Designing a nanobody against TusB

The target is TusB, a subunit of a sulfurtransferase complex from Nitrospirota. The binding site is a largely hydrophobic helical face bordered by strands and loops. All structures and binding effects here come from computation and have not been checked by experiment.

Target sequence: MKRILHILKRKDDAGAVEVIRAQAESNEVTVLLIQEAVDLELQGMKAKVVALAEDAKNQKAFHPQIGYKEMLDYILDSETVVTW

Starting nanobody: EVQLVESGGGLVQAGGSLRLFCAASGFTFSDYIMAWLRQAPGKRREWVALIDWAGNPEYADSVKDRFTISRDNAKNTVSLQMNSLKPEDTAIYFCARLNRNIVLLWGQGTQVTVSS

Structure prediction before any mutation:
Amino acid sequence: MKRILHILKRKDDAGAVEVIRAQAESNEVTVLLIQEAVDLELQGMKAKVVALAEDAKNQKAFHPQIGYKEMLDYILDSETVVTW
Amino acid sequence: EVQLVESGGGLVQAGGSLRLFCAASGFTFSDYIMAWLRQAPGKRREWVALIDWAGNPEYADSVKDRFTISRDNAKNTVSLQMNSLKPEDTAIYFCARLNRNIVLLWGQGTQVTVSS
Repeated sequence: MKRILHILKRKDDAGAVEVIRAQAESNEVTVLLIQEAVDLELQGMKAKVVALAEDAKNQKAFHPQIGYKEMLDYILDSETVVTW
Repeated sequence: EVQLVESGGGLVQAGGSLRLFCAASGFTFSDYIMAWLRQAPGKRREWVALIDWAGNPEYADSVKDRFTISRDNAKNTVSLQMNSLKPEDTAIYFCARLNRNIVLLWGQGTQVTVSS
């Protein structure tokens, strides 16, 4: 079991979502939504999903928002970081 | 080429002070969040302080009120003033940058050793 951070930038990357969903079944997965992806709603996923507050400003939030310090904690605590 | 070069490390007694410097080159410095990370022997690398492109700092709880991060966008430098140093602060300290795509890059590091 690995601690894996996935960073999504786009709303329309269905391939990335499929990979993340599969990895979440057997790993400790966190998904960080940035840029256009911050308003994406990810349902039915065994992962912790968070959005970067700086990018989600003044938008409807489906997921909890984090700042840069929490983001650094995730990056440094993860064994693998994947950016889509 | 992107370079982050740390300096100012050394041996200091507990309760002492030290100032670290980082010289950055090869990128548009003002576009990046800058940070100091540290790694003690046998431990994971952890963030210590960060400063965003507007100059707003944030600190880990373990160093809050003792350390001060600052940046000079005209000189492409970031510094870390470390006061009231403790043996637990002994580590290699790394200057790091973080771009808007959340890609973290750090330099070679500078050793800080705090003797009791």

Numbering is sequential along each chain, with no antibody scheme. Replaced residues always belong to the nanobody, and their contact partners to TusB. Initially, the nanobody's framework, CDR1 and CDR2 meet the target helix from Tyr68 to Asp77, while CDR3 also reaches Ile7, Ile34 and Gln35. The starting design is the first running best.

The first candidate has tyrosine in place of Ile33, which packs against Tyr68, leucine in place of Arg100, which grazes Ile34 and Gln35, and glutamine in place of Asn101, which hydrogen-bonds to Gln35. The result is a large predicted loss. No reliable pose emerges, leaving the cause open.

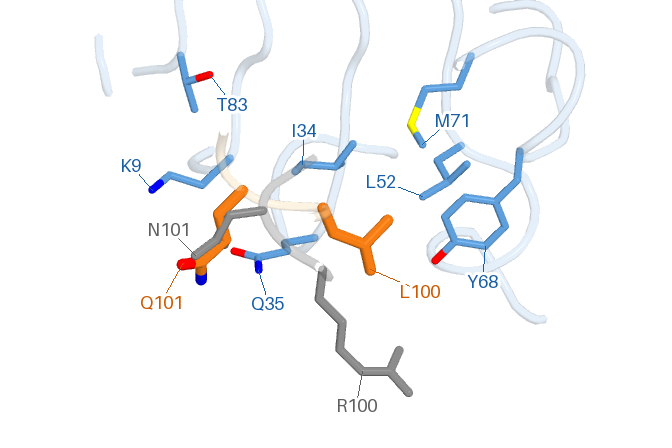
Leu100 and Gln101 near target Ile34 and Gln35, with old side chains gray, new ones orange and target residues blue. The close-ups each come from a single predicted structure, whose polar contacts are dashed; the text goes by what most predictions agree on, which may be fewer bonds.

Next come aspartate in place of Glu58, serine in place of Asn101 and threonine in place of Leu104. The originals touch Lys69, Gln35, and Leu72 and Ile75, respectively. This candidate underperforms badly in silico and has no dependable pose. Threonine may cover the hydrophobic helix poorly.

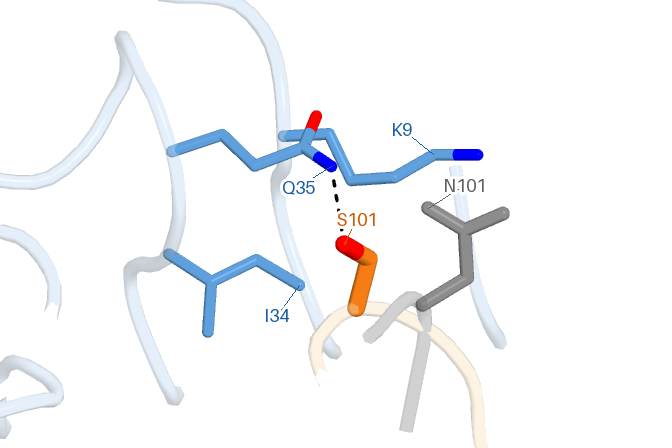
Serine at 101 near target Lys9, Ile34 and Gln35.

Another candidate combines tyrosine in place of Ile33, at Tyr68, with histidine in place of Arg100 and alanine in place of Asn101, both at Gln35. Affinity is expected to fall sharply, and the placement is uncertain. Alanine cannot supply the side-chain hydrogen bond, though the tyrosine shared with the first candidate is also a suspect.

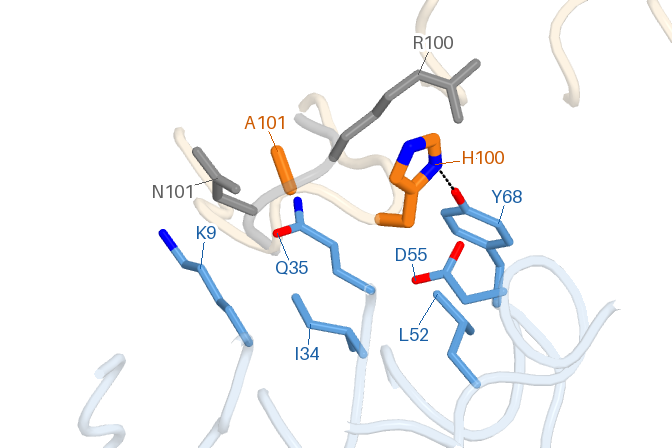
His100 and Ala101 near target Ile34 and Gln35.

In CDR1, methionine in place of Ile33, which touches Tyr68, accompanies histidine in place of Ala35, which has no steady partner. A large predicted loss follows, with no trustworthy pose. The added bulk may crowd the helix.

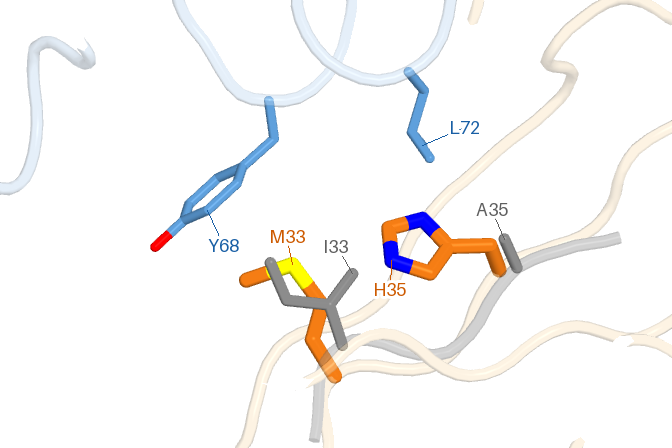
Met33 and His35 near target Tyr68 and Leu72.

The next candidate has methionine in place of both Trp53, which rests on Tyr68, and Leu104, which lies against Leu72 and Ile75. It underperforms in silico, and its pose is unresolved. Flexible methionine may fit the helix less well than branched leucine.

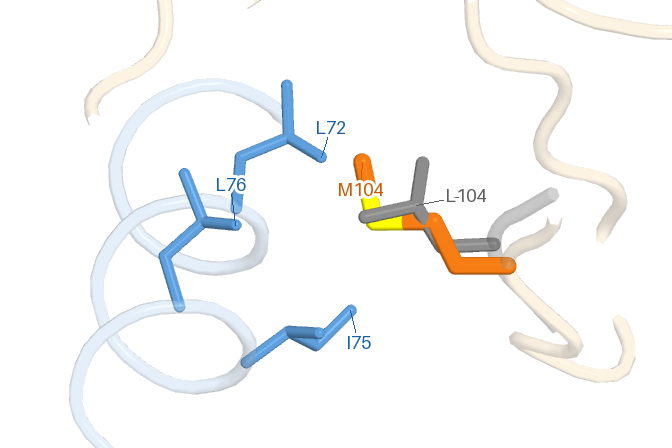
Methionine at 104 near target Leu72, Ile75 and Leu76.

Aspartate then goes in place of both Tyr32, which has no steady contact, and Asn101, the partner of Gln35. The pair gives a predicted gain and becomes the running best. Asp101 keeps the hydrogen bond and adds packing and a salt bridge with Lys9, while Asp32 stays uninvolved. Adding negative charge to an asparagine-like shape beside a lysine is the likely benefit.

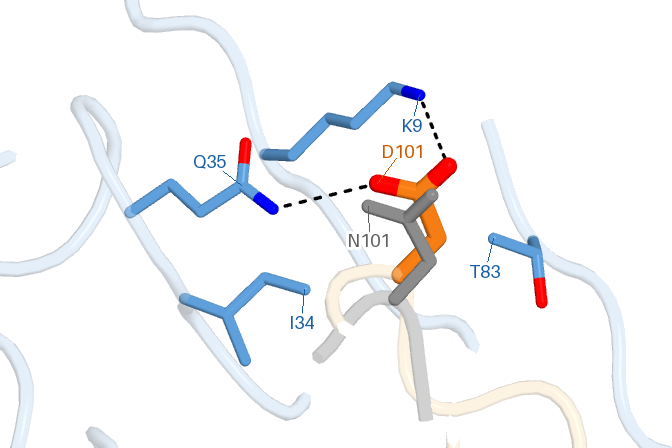
Aspartate at 101 with target Lys9 and Gln35.

Within CDR3, the next candidate has serine in place of Arg100, glycine in place of Ile102 and isoleucine in place of Val103. Arg100 now hydrogen-bonds to Gln35 through the backbone, Ile102 packs against Ile7, Ile34 and Met71, and Val103 has no steady partner. The combination is expected to enhance affinity greatly and is carried forward. Ser100 retains the backbone bond, Gly102 only brushes the target, Ile103 meets Thr83, and the nanobody's Leu104 gains Leu76. A slimmer, more flexible loop may seat better despite giving up some packing.

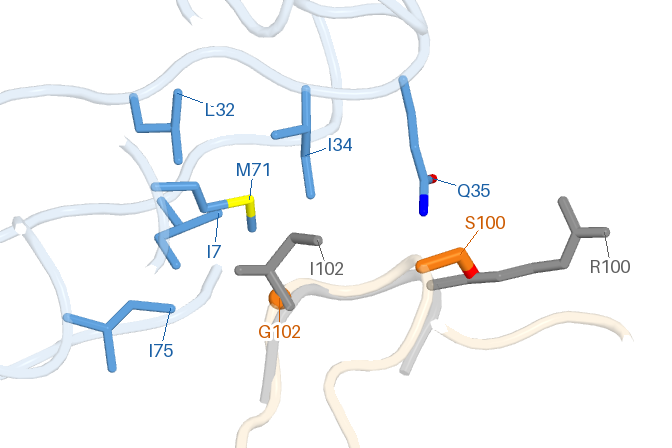
Gly102 and Ser100 near target Ile7, Ile34, Gln35 and Met71.

Tyrosine in place of Leu50, which spans Tyr68, Lys69 and Leu72, is paired with arginine in place of Asp101, the partner of Lys9 and Gln35. The predicted loss is large, and no convincing pose forms. Arginine plausibly repels Lys9, and tyrosine may be too bulky.

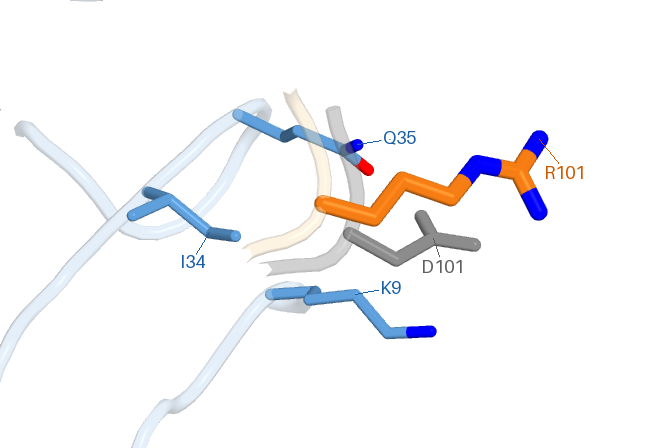
Arginine at 101 near target Lys9 and Gln35.

Next are phenylalanine in place of Leu98, which touches Met71 and Leu72, arginine in place of Ser100, backbone-bonded to Gln35, and lysine in place of the lightly contacting Gly102. This candidate heavily underperforms in silico. Phe98 trades Leu72 for Ile75, Arg100 forms a salt bridge with Asp55, and Lys102 finds no steady partner. The nanobody also loses its Lys9 salt bridge and its Leu37 and Leu104 contacts with Leu76 and Ile75, respectively, suggesting that the bulk shifts it.

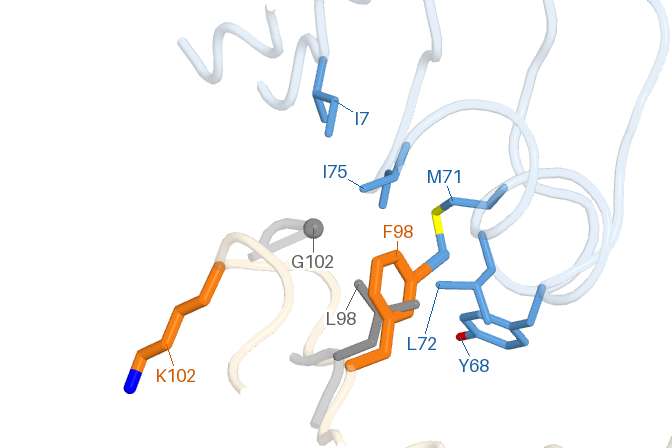
Phe98 and Lys102 near target Ile7, Met71 and Ile75.

The following candidate has leucine in place of Ile33, isoleucine in place of Leu50 and serine in place of Leu104. Together the originals cover Tyr68, Lys69, Leu72, Ile75 and Leu76. Affinity is expected to drop steeply, with no credible pose. Serine probably leaves hydrophobic surface bare, although the altered branching could also matter.

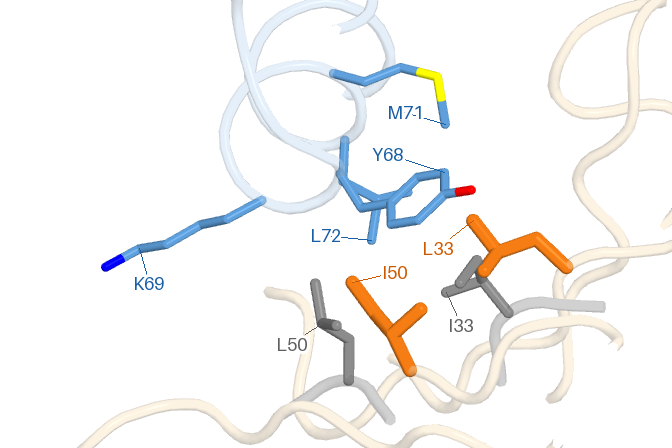
Ile50 and Leu33 near target Tyr68, Lys69 and Leu72.

Valine in place of Ile33, which touches Tyr68, comes with proline in place of Trp53, which touches Glu54 and Tyr68, and isoleucine in place of Pro57, which lacks a steady contact. The candidate outperforms the running best in silico and succeeds it. Val33 still meets Tyr68, Pro53 and Ile57 have no steady partners, and the nanobody's Asp52 now packs against Tyr68. Less bulk may let CDR2 settle around that ring.

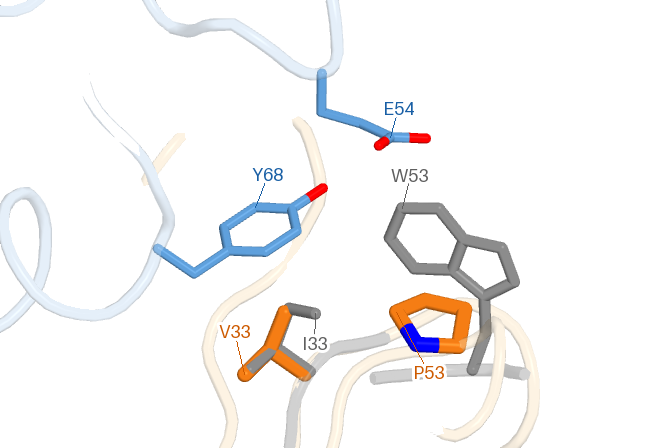
Val33 and Pro53 near target Glu54 and Tyr68.

Then come isoleucine in place of Val33, at Tyr68, tyrosine in place of Leu98, at Met71 and Leu72, and tryptophan in place of Asp101, at Lys9 and Gln35. There is a large predicted loss and no secure pose. Tryptophan cannot form the salt bridge, and both rings may crowd CDR3.

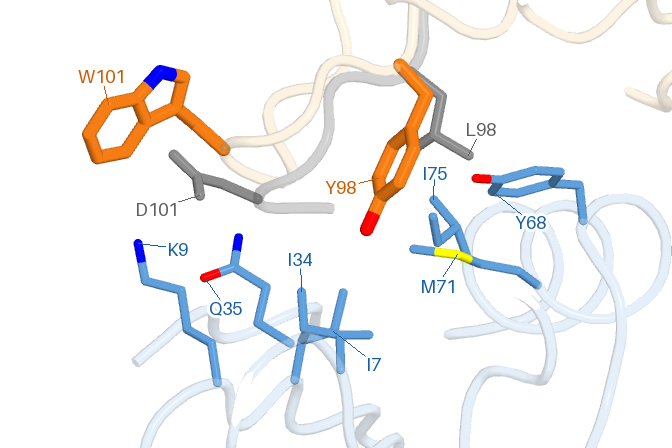
Trp101 and Tyr98, laid onto the earlier design's pose, near target Lys9, Gln35 and Met71.

Another candidate uses valine in place of Leu98, which touches Met71 and Leu72, and histidine in place of Ser100, backbone-bonded to Gln35. It is expected to reduce affinity substantially. His100 keeps that bond, but Val98 misses Leu72. Although the nanobody's Pro53 gains Tyr68, its Leu50 loses that ring and its Leu104 loses Leu76, which suggests poorer seating.

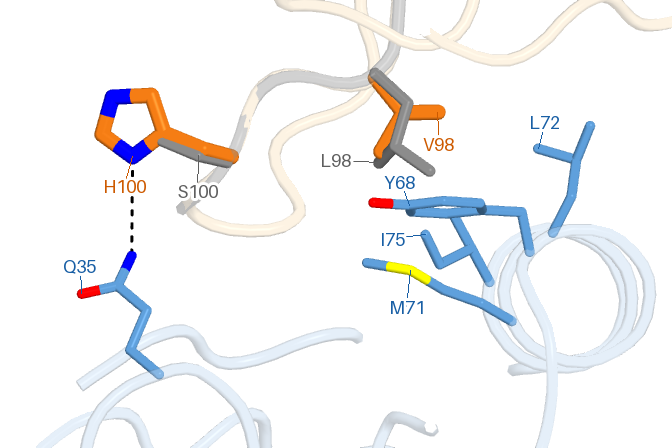
Val98 and His100 near target Gln35, Met71 and Leu72.

Isoleucine in place of Leu98, against Met71 and Leu72, joins glutamate in place of Asp101, bonded to Lys9 and Gln35. The pair underperforms by a wide margin in silico. Ile98 retains both partners, but Glu101 merely packs against Lys9, and the nanobody's Leu104 leaves Leu76. Glutamate seems too long to reproduce aspartate's polar bonds.

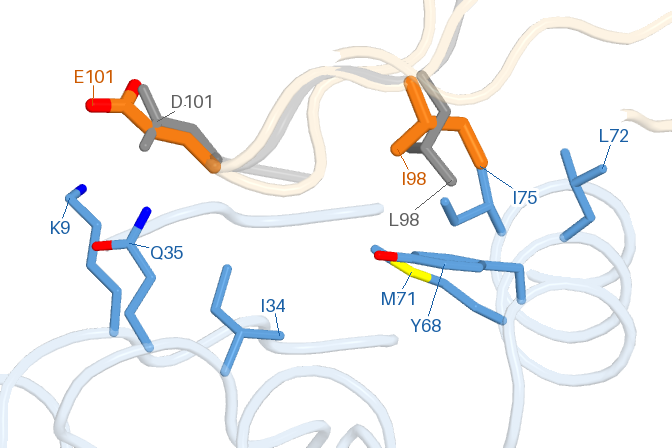
Glu101 and Ile98 near target Lys9, Gln35, Met71 and Leu72.

Next, serine goes in place of Asp101, the partner of Lys9 and Gln35, and tyrosine in place of Leu104, which covers Leu72, Ile75 and Leu76. The predicted loss is large. Ser101 keeps only the Gln35 hydrogen bond, and Tyr104 lies on Ile75 and Val81. The nanobody's Leu98 gains Tyr68, but its Leu50 and Asp52 lose helix contacts. The missing charge and displaced packing probably both contribute.

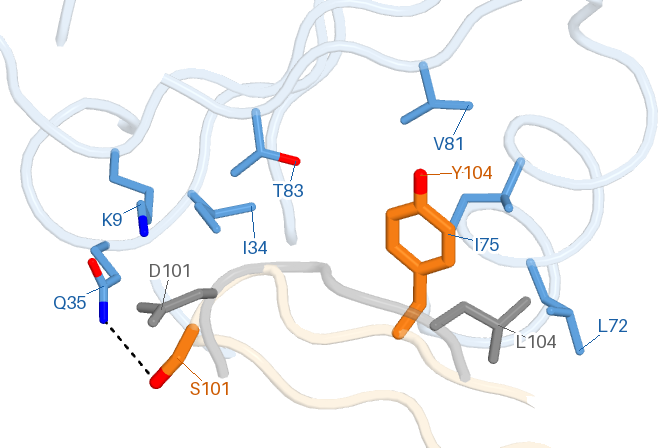
Ser101 and Tyr104 near target Lys9, Gln35, Ile75 and Val81.

A further candidate has valine in place of Phe29 and aspartate in place of both Glu58 and Asn99. Only Glu58 has a steady partner, Lys69. Predicted affinity is essentially unchanged, so the running best stands. Asp58 only grazes Lys69, the other two remain uninvolved, and the nanobody's Arg44 loses a hydrogen bond to the Asp77 backbone. These peripheral contacts appear to matter little.

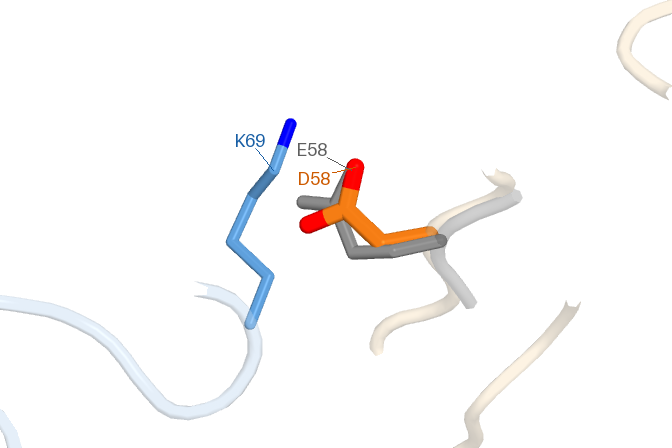
Aspartate at 58 near target Lys69.

Tryptophan in place of Leu98, isoleucine in place of Ser100 and alanine in place of Gly102 come next. The originals pack on Met71 and Leu72, backbone-bond to Gln35, and skim the surface around Ile7, respectively. This brings a predicted loss. Trp98 reaches Ile7, Met71 and Ile75, Ile100 keeps the backbone bond, and Ala102 adds one to Thr83. However, the nanobody's Asp101 loses both polar bonds and its Leu104 loses Leu76, apparently outweighing the additions.

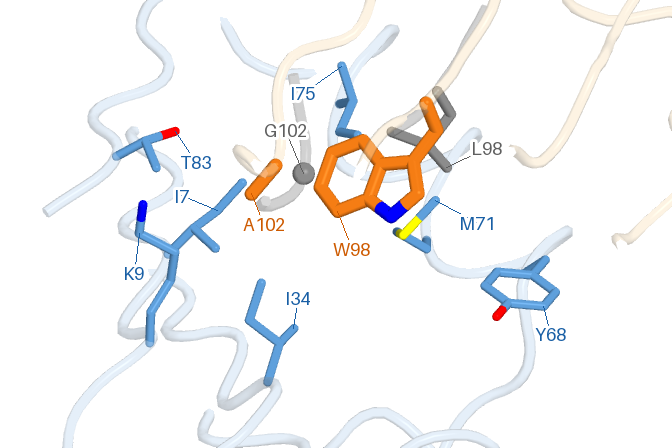
Trp98 and Ala102 near target Ile7, Met71, Ile75 and Thr83.

Valine in place of Leu50, which spans Tyr68, Lys69 and Leu72, accompanies threonine in place of Ser100, backbone-bonded to Gln35, and arginine in place of the lightly contacting Gly102. Affinity is expected to decline markedly. Thr100 keeps its bond, and Arg102 packs broadly, forms a salt bridge with Asp55 and hydrogen-bonds to Tyr68. Yet Val50 touches only Leu72, and the nanobody's Leu104 loses Leu76. The new contacts seemingly cannot compensate for thinner helix packing.

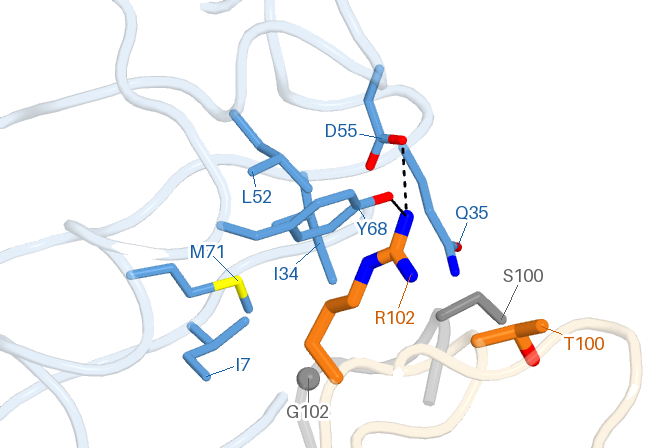
Arg102 and Thr100 near target Gln35, Asp55 and Tyr68.

Glutamate in place of Leu50, on Tyr68, Lys69 and Leu72, is combined with arginine in place of Asp101, at Lys9 and Gln35. The candidate underperforms severely in silico, without a reliable pose. Likely liabilities are a charge buried against the helix and repulsion from Lys9.

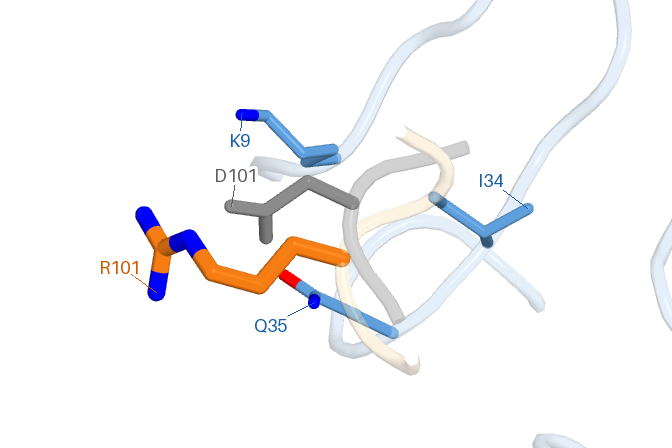
Arginine at 101 beside target Lys9, Ile34 and Gln35.

The best design overall carries Asp32, Val33, Pro53, Ile57, Ser100, Asp101, Gly102 and Ile103. It shows a large predicted gain over the start and a confidently modelled interface.

Final nanobody: EVQLVESGGGLVQAGGSLRLFCAASGFTFSDDVMAWLRQAPGKRREWVALIDPAGNIEYADSVKDRFTISRDNAKNTVSLQMNSLKPEDTAIYFCARLNSDGILLWGQGTQVTVSS

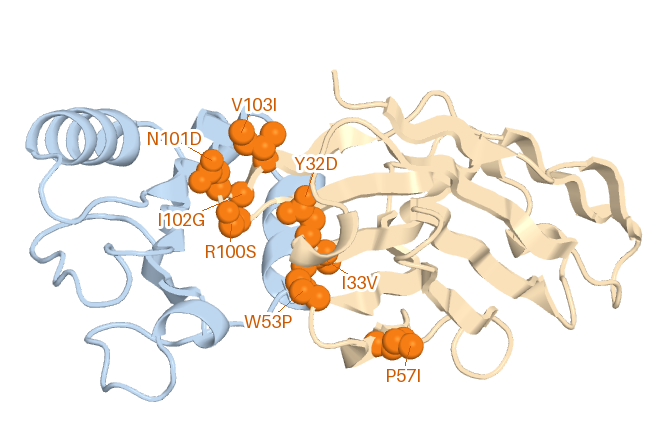
The final complex, with TusB pale blue, the nanobody pale orange and side chains differing from the start as orange spheres.

Because replacements always come in groups, individual preferences remain inferences. The predictions favor hydrophobic coverage of the target's Tyr68, Met71, Leu72, Ile75 and Leu76, supplied by nanobody leucines at 50, 98 and 104 and a compact valine at 33. Framework Leu37 and Trp47, never varied, complete that surface. At nanobody position 101 they favor aspartate, whose length and charge suit target Lys9 and Gln35, flanked by small residues at 100 and 102. They disfavor positive charge at 101, aromatic bulk at 98, polar side chains at 50 or 104, and new contacts won at the expense of helix packing.